# Side-chain replacements in an antibody against a Pseudomonas transcriptional regulator

The target was a Cro/Cl family transcriptional regulator from Pseudomonas.

Target sequence: MSLHAYIKALDRAALDDLARRCQTTAGQLKQIAYGNRRANAGLAINLERETGGQVACEELRPDIDWAYLRQSNKDTRQ

Starting antibody Fv, numbered sequentially along each chain: VH: QVQLVQSGAEVKKPGASVKVSCKAFGYTFTDRAMHWVRQAPGQGLEWVGWIIPDDGDTNYAQKFQGRVTMTRDTSISTAYMELSRLRSDDTAVYYCARPRPGENHIGIWGQGTMVTVSS VL: DIQMTQSPSSVSASVGDRVTIACRASESVNDDLNWYQQRPGKAPQLLIYAADKLQSGVPSRFSGSGSGTDFTLTINSLQPEDFATYYCQQSYDEPITFGGGTKLEIK

Backbone model:
């Protein structure tokens, strides 16, 4: 799901809460959703986590090799 | 195919206003911001500002504050830029341009609208 | 505001030459740096985004490099259609700012 579609379904209170949980602002989420700004990798991770996977890192940052990172991270947990 | 089609060339006198239109095709108009960029003859590119068509929110470069107004009509997928109190150094080609989702770059440009301000 | 300084302002070259164009930001823009080609009488077209990523349909003779404040566009083996003006642009922060342009002319 795109970030745009996800946040458009939220009321203002829910949007503000998502922004707070992602350590950003509703304004920044809006700028990213409409294509004025790119999420950094940390925010992409926060958005995937806080949307329960509905907005994926791959959607926000298709330029980053997330597949590699997901595989190598499982070895770190041991 | 995504396309931005702008209104025709304008000739204006100093002190007048101009309103340039930009009609969007091939995507949902309210899903993306619309930027305006101008280029004086023989000169570089200058960002004017953006509008978010979904709610009408705008941001203007400080140089244009008080003289530029960006609006839209979502029923016809059209963005507008109005520049008032024109002067000769406002002579330029005015472009509308749209960013791509997932990237923060302007990927799609209109054909440009020449605005000539002469006495 | 983040100022973008492009050099050179113009360059004369021949078909088959290699050309390098520099762009410097007044403060770090990470990799939020884009390159545009503008042919006479036409709108700009995106060539490179995120400093080094080739836009779909752009020939592989174009490449971008750099991060932070110093960036380079390289054109290997110039073709007749490459004679145009090139602009860098940062999208890291508002206001969005462009370099002054580099006009690439036939020698």
């Amino acid at each position: 799901m795109s970030l745009h579609a996800y946040i458009k379904a939220l009321d203002r209170a829910a949007l503000d809460d998502l922004a707070r949980r992602c350590q950003t602002t509703a304004g920044q989420l809006k700028q990213i959703a409409y294509g004025n700004r790119r999420a950094n990798a940390g925010l992409a991770i926060n958005l995937e986590r806080e949307t329960g996977g509905q907005v994926a890192c791959e959607e926000l940052r298709p330029d980053i090799d997330w597949a590699y990172l997901r595989q190598s991270n499982k070895d770190t947990r041991q | 195919q995504v396309q931005l089609v702008q209104s025709g060339a304008e000739v204006k006198k100093p002190g007048a206003s101009v309103k340039v239109s930009c009609k969007a095709f091939g995507y949902t108009f309210t899903d993306r911001a619309m930027h305006w960029v101008r280029q004086a003859p023989g000169q570089g590119l200058e960002w004017v500002g953006w509008i978010i068509p979904d709610d009408g929110d705008t941001n203007y470069a400080q140089k244009f504050q008080g003289r530029v107004t960006m609006t839209r009509d979502t029923s016809i997928s059209t963005a507008y830029m109005e520049l008032s109190r024109l002067r000769s150094d406002d002579t330029a080609v005015y472009y509308c341009a749209r960013p791509r989702p997932g990237e923060n770059h302007i990927g799609i440009w209109g054909q440009g609208t020449m605005v000539t301000v002469s006495s | 505001d983040i100022q973008m300084t492009q050099s050179p302002s113009s360059v004369s070259a021949s078909v088959g030459d290699r050309v390098t164009i520099a762009c410097r930001a007044s403060e770090s823009v990470n990799d939020d740096l884009n390159w545009y080609q503008q042919r006479p009488g036409k709108a700009p077209q995106l060539l490179i985004y995120a400093a080094d990523k080739l836009q779909s349909g752009v020939p592989s003779r174009f490449s971008g490099s750099g991060s932070g404040t110093d960036f380079t566009l390289t054109i290997n083996s110039l073709q007749p259609e490459d004679f145009a003006t090139y602009y860098c642009q940062q999208s890291y922060d508002e206001p969005i700012t462009f370099g002054g342009g580099t006009k690439l002319e036939i020698k």

All structures and changes in binding described here were predicted by a computational model, and none was observed in an experiment.

## The heavy-chain loops and their light-chain neighbours

The first candidate, heavy p.Asp57Ser/light p.Ala50Phe, was predicted to bind more weakly than the starting design, which remained the reference. Heavy Asp57 in CDR-H2 had formed a salt bridge with target Lys30, while light Ala50 had only grazed target Arg38. The candidate could not be placed reliably on the target, so the lost charge and the added aromatic bulk were both only possible causes.

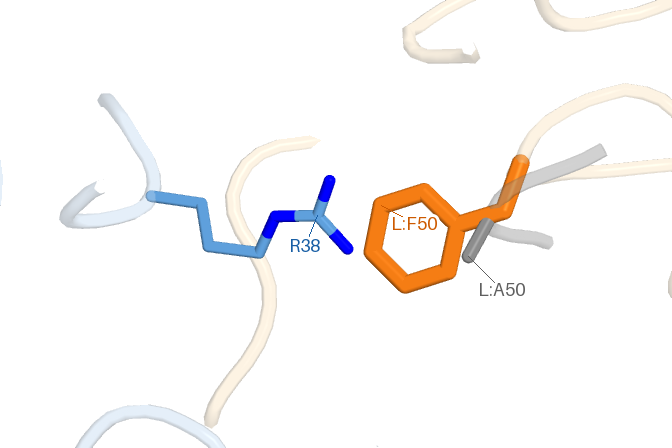
Light p.Ala50Phe is shown near target Arg38, with the old side chain gray, the new one orange and the target blue. In every panel, a dashed line is a polar contact in that particular model; some don't hold up in repeat predictions, and the text doesn't count them.

Heavy p.Asp57Glu/p.Gly102Asn was predicted to strengthen binding and became the reference. Glu57 kept the salt bridge to target Lys30 with a side chain one carbon longer. In CDR-H3, Gly102 had merely brushed target Arg38, Glu59, Leu60 and Pro62, whereas Asn102 formed a hydrogen bond to Glu59. The new bond, the longer reach of the acid, or both may have helped.

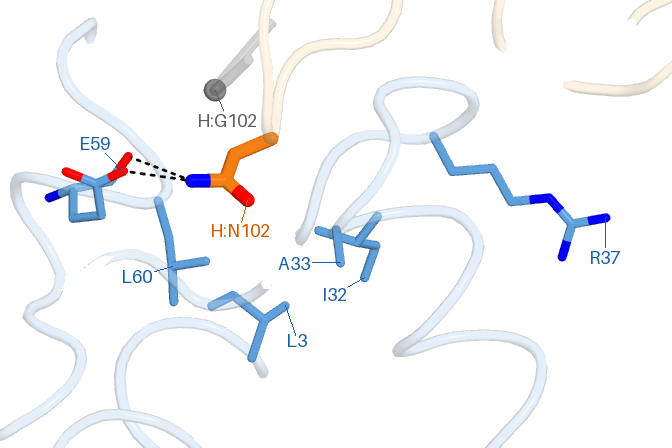
Heavy p.Gly102Asn is shown with target residues including Ile32, Glu59 and Leu60.

The calculation disfavored heavy p.Arg32Glu/light p.Tyr49Phe, and the pair was dropped. Heavy residue 32 in CDR-H1 made only marginal contact with target Tyr34 before and after the charge reversal. Light residue 49, in the framework, had no lasting target contact with or without its hydroxyl. The contacts did not explain the result.

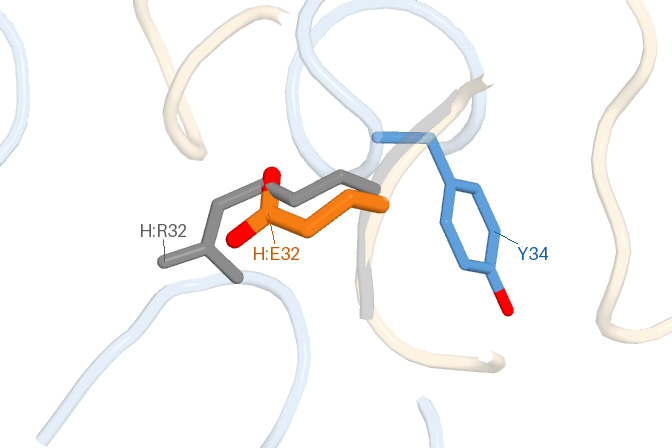
Heavy p.Arg32Glu is shown beside target Tyr34.

With heavy p.Glu57Gln/p.Asn104Tyr, the modelled interaction got much weaker, and the reference stood. Glu57 had paired with target Lys30, and Asn104 in CDR-H3 had rested against target Arg37 and Arg38. No dependable binding geometry emerged. Glutamine resembles glutamate in shape but cannot form a salt bridge, and tyrosine may have been too large for the space beside the arginines.

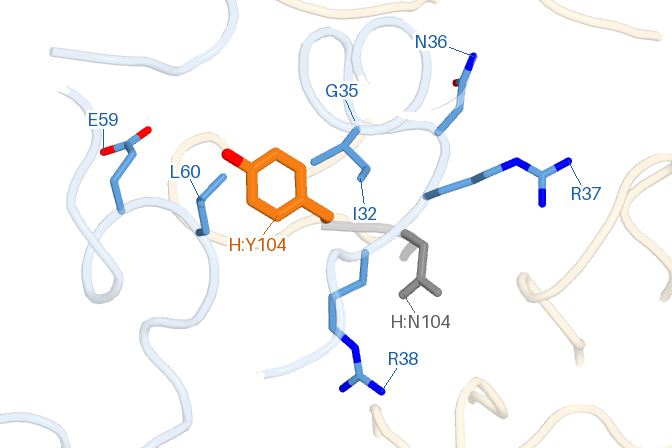
Heavy p.Asn104Tyr is shown with target residues including Gly35, Asn36, Arg37 and Arg38.

Heavy p.Glu57Asp/light p.Asn30Asp was predicted to weaken binding and was not kept. The restored Asp57 still bridged to target Lys30, and heavy Ile52 gained packing against that lysine. Light residue 30 in CDR-L1 had no stable target contact in either form. Nothing in these contacts accounted for the decline, though the shorter acid or the extra light-chain charge could have contributed.

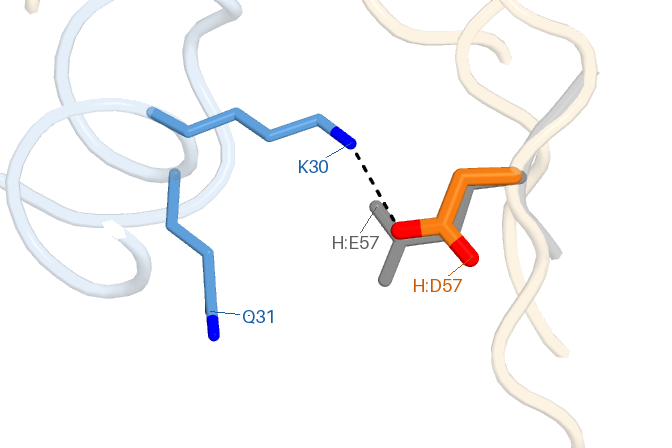
Heavy p.Glu57Asp is shown with target Lys30 and Gln31.

## Around target Lys30, Tyr34 and the adjoining loop

The candidate heavy p.Asp55Tyr/p.Asn102Val was strongly disfavored by the calculation and set aside. In the reference, Asp55 shared target Lys30 with heavy Glu57, and Asn102 hydrogen-bonded to target Glu59. The new complex was too uncertain to read. An aromatic ring could not have supplied the missing negative charge, and valine may have been a poor match for a polar site.

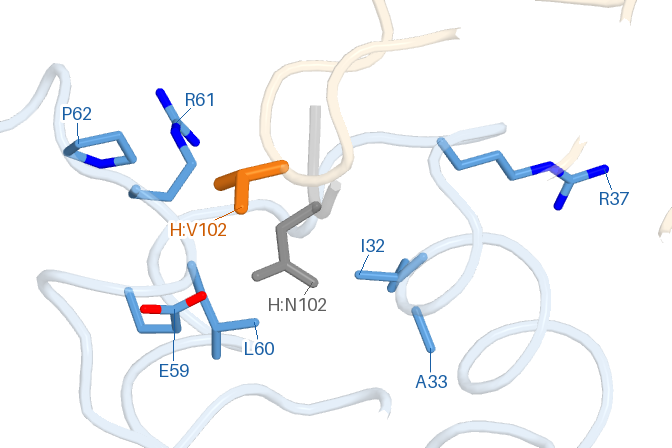
Heavy p.Asn102Val is shown with target residues including Ile32, Glu59, Leu60 and Pro62.

Heavy p.Ile52Leu/p.Asp55Ser was predicted to bind far more weakly, leaving the reference unchanged. Both positions lay in CDR-H2, where Ile52 had leaned on target Tyr34 and Asp55 had paired with target Lys30. The model found no trustworthy arrangement for this candidate. Serine removed a charge, and leucine, although the same size as isoleucine, branches differently and may have fitted the tyrosine less well.

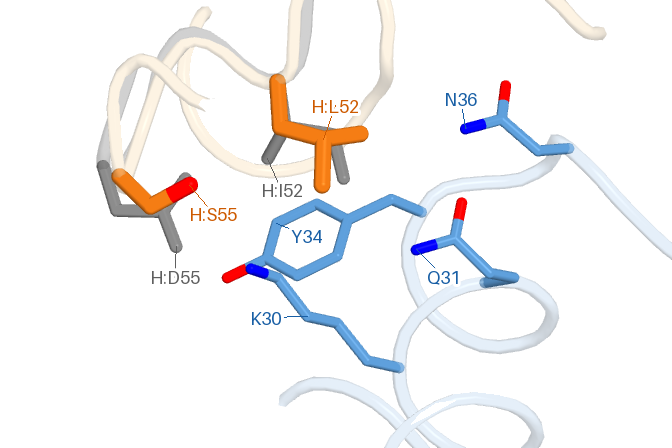
Heavy p.Ile52Leu/p.Asp55Ser is laid onto the earlier design's pose, with target Lys30, Gln31, Tyr34 and Asn36.

For heavy p.Ile52Val/p.Asn104Gly, the modelled interaction became much weaker, and neither replacement was retained. Val52 still lay against target Tyr34. Gly104 made a backbone-to-backbone hydrogen bond with target Gly35 in place of the asparagine's packing against Arg37 and Arg38. Heavy Glu57, though unchanged, lost its salt bridge to target Lys30. The new bond apparently could not make up for what the smaller side chains cost.

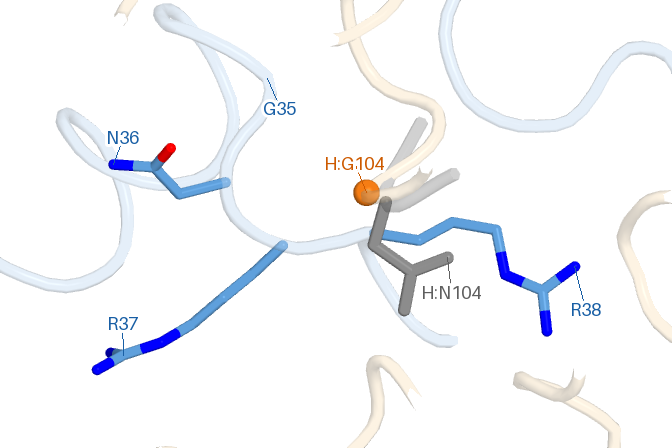
Heavy p.Asn104Gly is shown with target Gly35, Asn36, Arg37 and Arg38.

The calculation strongly disfavored heavy p.Asp55Gly/light p.Glu94Asp, so the reference stayed. Heavy Asp55 had formed a salt bridge with target Lys30, whereas light Glu94 in CDR-L3 had only skimmed target Asn36 and Arg37. The candidate's contacts could not be assigned with confidence. Glycine seemed the likelier cause because it removed a charge and could loosen the loop, but it was not tested alone.

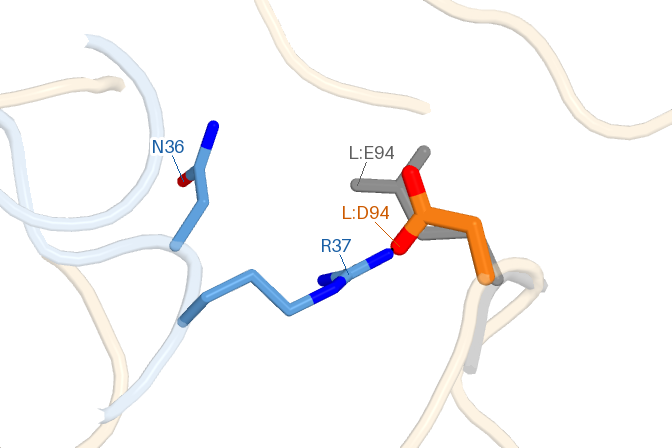
Light p.Glu94Asp is shown near target Asn36 and Arg37.

Heavy p.Ala33Leu/light p.Ala50Leu was predicted to weaken binding and was discarded. Heavy Leu33 in CDR-H1 kept the alanine's backbone hydrogen bond to target Tyr34 and added packing against Tyr34 and Asn36. Light residue 50 still scarcely reached target Arg38. However, the antibody shifted, separating heavy Trp50 from target Asn36 and light Lys53 from target Asp63. The added bulk seemed to gain local contacts at the expense of the wider fit.

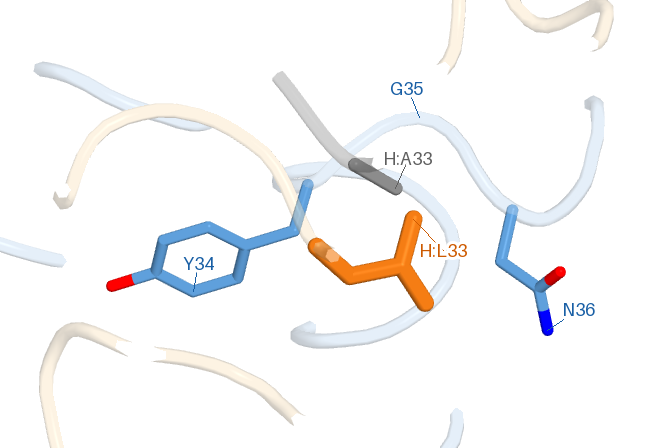
Heavy p.Ala33Leu is shown with target Tyr34, Gly35 and Asn36.

## The charged side chains across the interface

The modelled interaction got much weaker with heavy p.Asp54Ser/p.Glu103Ser, which was not carried forward. Asp54 in CDR-H2 had formed a salt bridge with target Lys8 while both hydrogen-bonding to and resting against target Tyr34. Glu103 in CDR-H3 had only glancing contacts with target Gly35, Arg37, Arg38 and Pro62. No reliable complex was obtained, but Asp54 had more to lose, and a short, neutral serine was unlikely to fill all its roles.

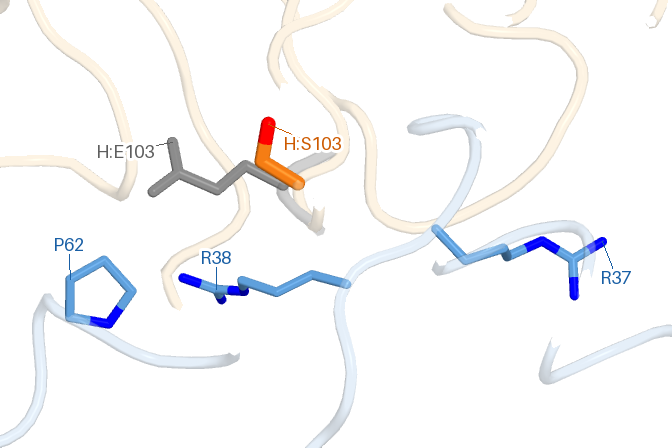
Heavy p.Glu103Ser is shown with target Arg37, Arg38 and Pro62.

Heavy p.Glu57Asp/p.Asn102Glu was disfavored by the calculation, and the reference held. Asp57 preserved the salt bridge to target Lys30. Glu102 lost the asparagine's hydrogen bond to target Glu59 and only brushed Glu59 and Leu60. A charged glutamate side chain cannot donate a hydrogen bond, and it may also have been repelled by the target's acid.

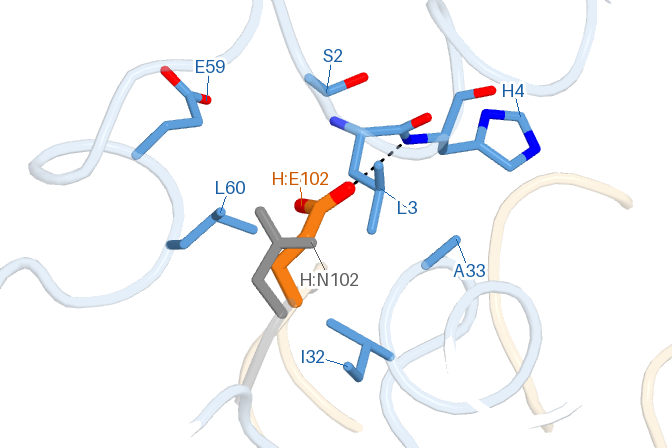
Heavy p.Asn102Glu is shown with target residues including Leu3, Ile32, Glu59 and Leu60.

The pair heavy p.Glu57Asp/light p.Asp32Arg was predicted to weaken binding greatly and was dropped. Heavy Glu57 had been paired with target Lys30, and light Asp32 in CDR-L1 with target Arg38. The candidate's placement was uncertain. Since heavy Asp57 had supported its salt bridge in other designs, suspicion fell mainly on the light-chain arginine, which would have faced another positive charge.

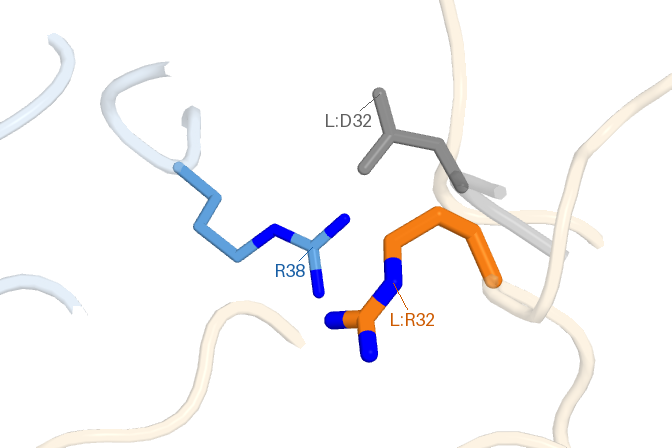
Light p.Asp32Arg is shown beside target Arg38.

Heavy p.Asp55Glu/p.Asn102Glu was predicted to bind much more weakly and did not replace the reference. Glu55 still bridged to target Lys30, but heavy Glu57 no longer did. Glu102 lay against target Pro62, and the hydrogen bond to target Glu59 was gone. The longer acid at position 55 may have disturbed the sharing of the lysine, so conserving a charge did not necessarily conserve the network around it.

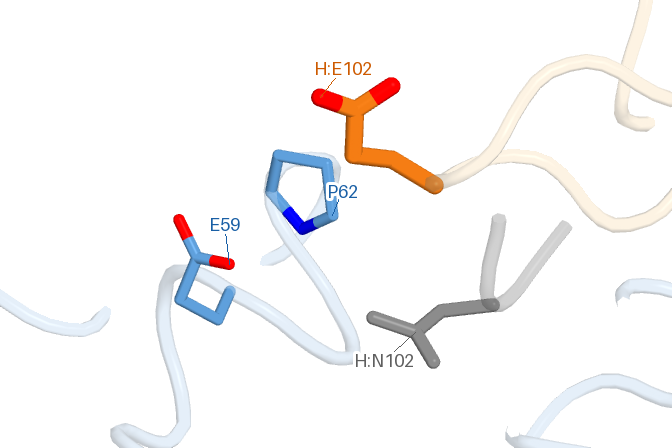
Heavy p.Asn102Glu is shown with target Glu59 and Pro62, the old binder laid onto the new pose.

## Heavy Ile52 and the CDR3 loops

The calculation strongly disfavored heavy p.Ile52Tyr/p.Pro99Gln, and the reference was retained. Ile52 had sat against target Tyr34, and Pro99 in CDR-H3 against the adjacent Gly35. The model did not settle on a credible complex. Tyrosine may have crowded the site, while glutamine gave up the compact, rigid ring that had lain against the target's backbone.

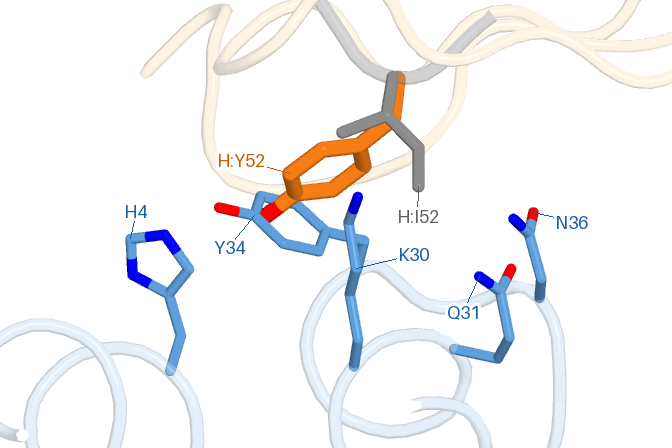
Heavy p.Ile52Tyr is laid onto the earlier design's pose, with target residues including Lys30, Gln31 and Tyr34.

Light p.Tyr92His/p.Ile96Leu was favored by the calculation and became the reference. Neither CDR-L3 position had a lasting target contact before or after replacement. Elsewhere, heavy Ile52 gained packing against target Lys30, but that contact had also appeared in a disfavored candidate. An indirect effect on the seating of the loops was possible, although the contacts gave no clear explanation.

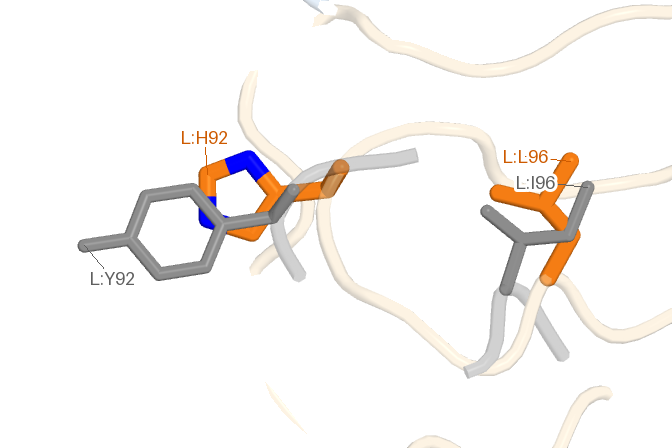
Light p.Tyr92His/p.Ile96Leu is shown with no target residue close enough to be drawn.

With heavy p.Thr30Val/p.Ile52Tyr, the modelled interaction got far weaker, and the pair was set aside. Thr30 in CDR-H1 had only grazed target His4 and Tyr34, while Ile52 had nestled against target Lys30 and Tyr34. As with the earlier tyrosine at position 52, no reliable geometry resulted. The repetition pointed toward a poorly fitting ring without excluding a cost from valine.

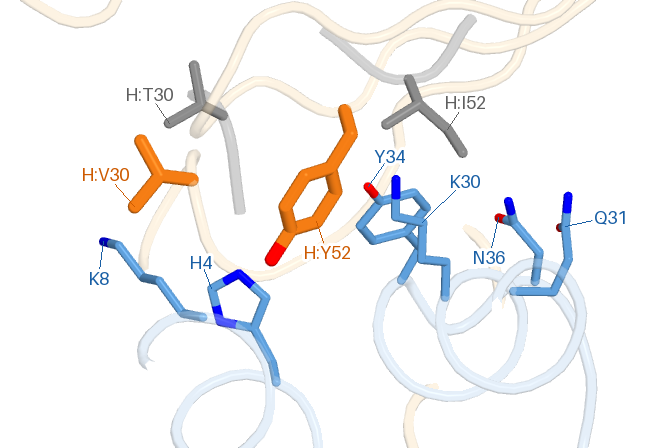
Heavy p.Thr30Val/p.Ile52Tyr is shown with target residues including His4, Lys8, Lys30 and Tyr34.

Heavy p.Glu103Gln/p.Gly107Asp was predicted to bind more tightly and was adopted as the reference. Neither CDR-H3 position had held a stable target contact in the preceding reference. Gln103 now hydrogen-bonded to the backbone of target Leu60, while Asp107 remained without a steady partner on the target. Unlike a carboxylate, an amide can donate a hydrogen bond to a backbone carbonyl. That plausibly helped, though the two replacements were not tested separately.

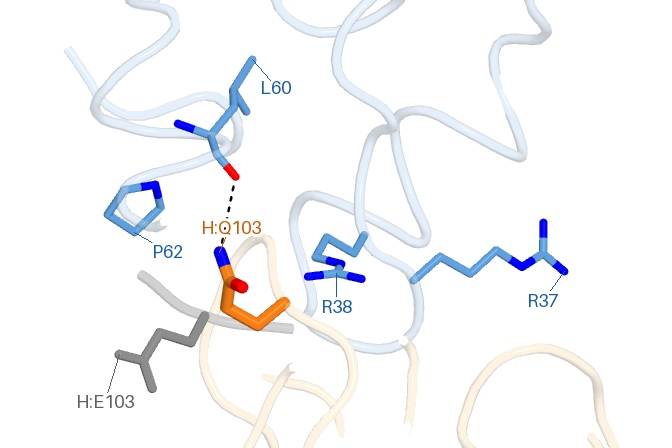
Heavy p.Glu103Gln is shown with target Arg37, Arg38, Leu60 and Pro62, the old binder laid onto the new pose.

## The whole interface

The best design combined heavy p.Asp57Glu/p.Gly102Asn/p.Glu103Gln/p.Gly107Asp with light p.Tyr92His/p.Ile96Leu. It was predicted to bind far more tightly than the starting antibody, and its interface was modelled with confidence.

Final sequence: VH: QVQLVQSGAEVKKPGASVKVSCKAFGYTFTDRAMHWVRQAPGQGLEWVGWIIPDDGETNYAQKFQGRVTMTRDTSISTAYMELSRLRSDDTAVYYCARPRPNQNHIDIWGQGTMVTVSS VL: DIQMTQSPSSVSASVGDRVTIACRASESVNDDLNWYQQRPGKAPQLLIYAADKLQSGVPSRFSGSGSGTDFTLTINSLQPEDFATYYCQQSHDEPLTFGGGTKLEIK

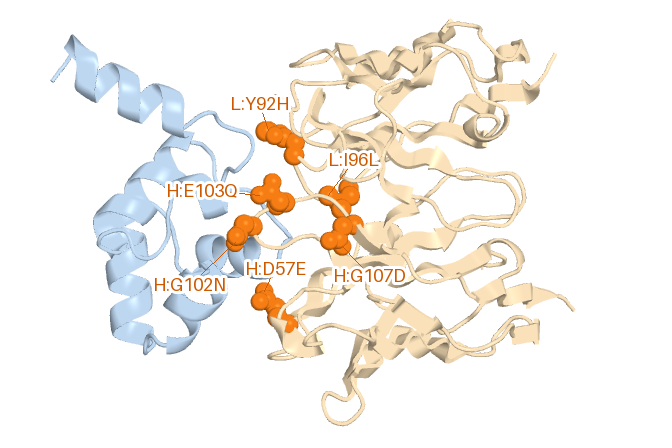
The whole final complex is shown with the target pale blue, the binder pale orange and the side chains that differ from the start as orange spheres.

The predictions favored acids opposite the target's basic residues: heavy Asp54 at Lys8, heavy Asp55 and Glu57 at Lys30, and light Asp31 and Asp32 at Arg38. Around target Tyr34 and Gly35 they favored the compact nonpolar side chains of heavy Ala33, Ile52 and Pro99. Heavy His35 and Trp50 engaged target Asn36 but were never varied.

At the CDR-H3 contact surface, the predictions favored neutral amides. In the final model, heavy Asn102 hydrogen-bonded to the backbones of target Ile32 and Glu59, heavy Gln103 bonded to the backbone of target Leu60, and heavy Asn104 lay against target Arg37 and Arg38.

Because replacements came in pairs, each single-position preference remained an inference. Within that limit, the calculations argued against removing or reversing the salt-bridging charges, lengthening heavy Asp55, reshaping heavy Ile52 or Asn104, enlarging heavy Ala33 or light Ala50, and placing an acid at heavy position 102 beside target Glu59.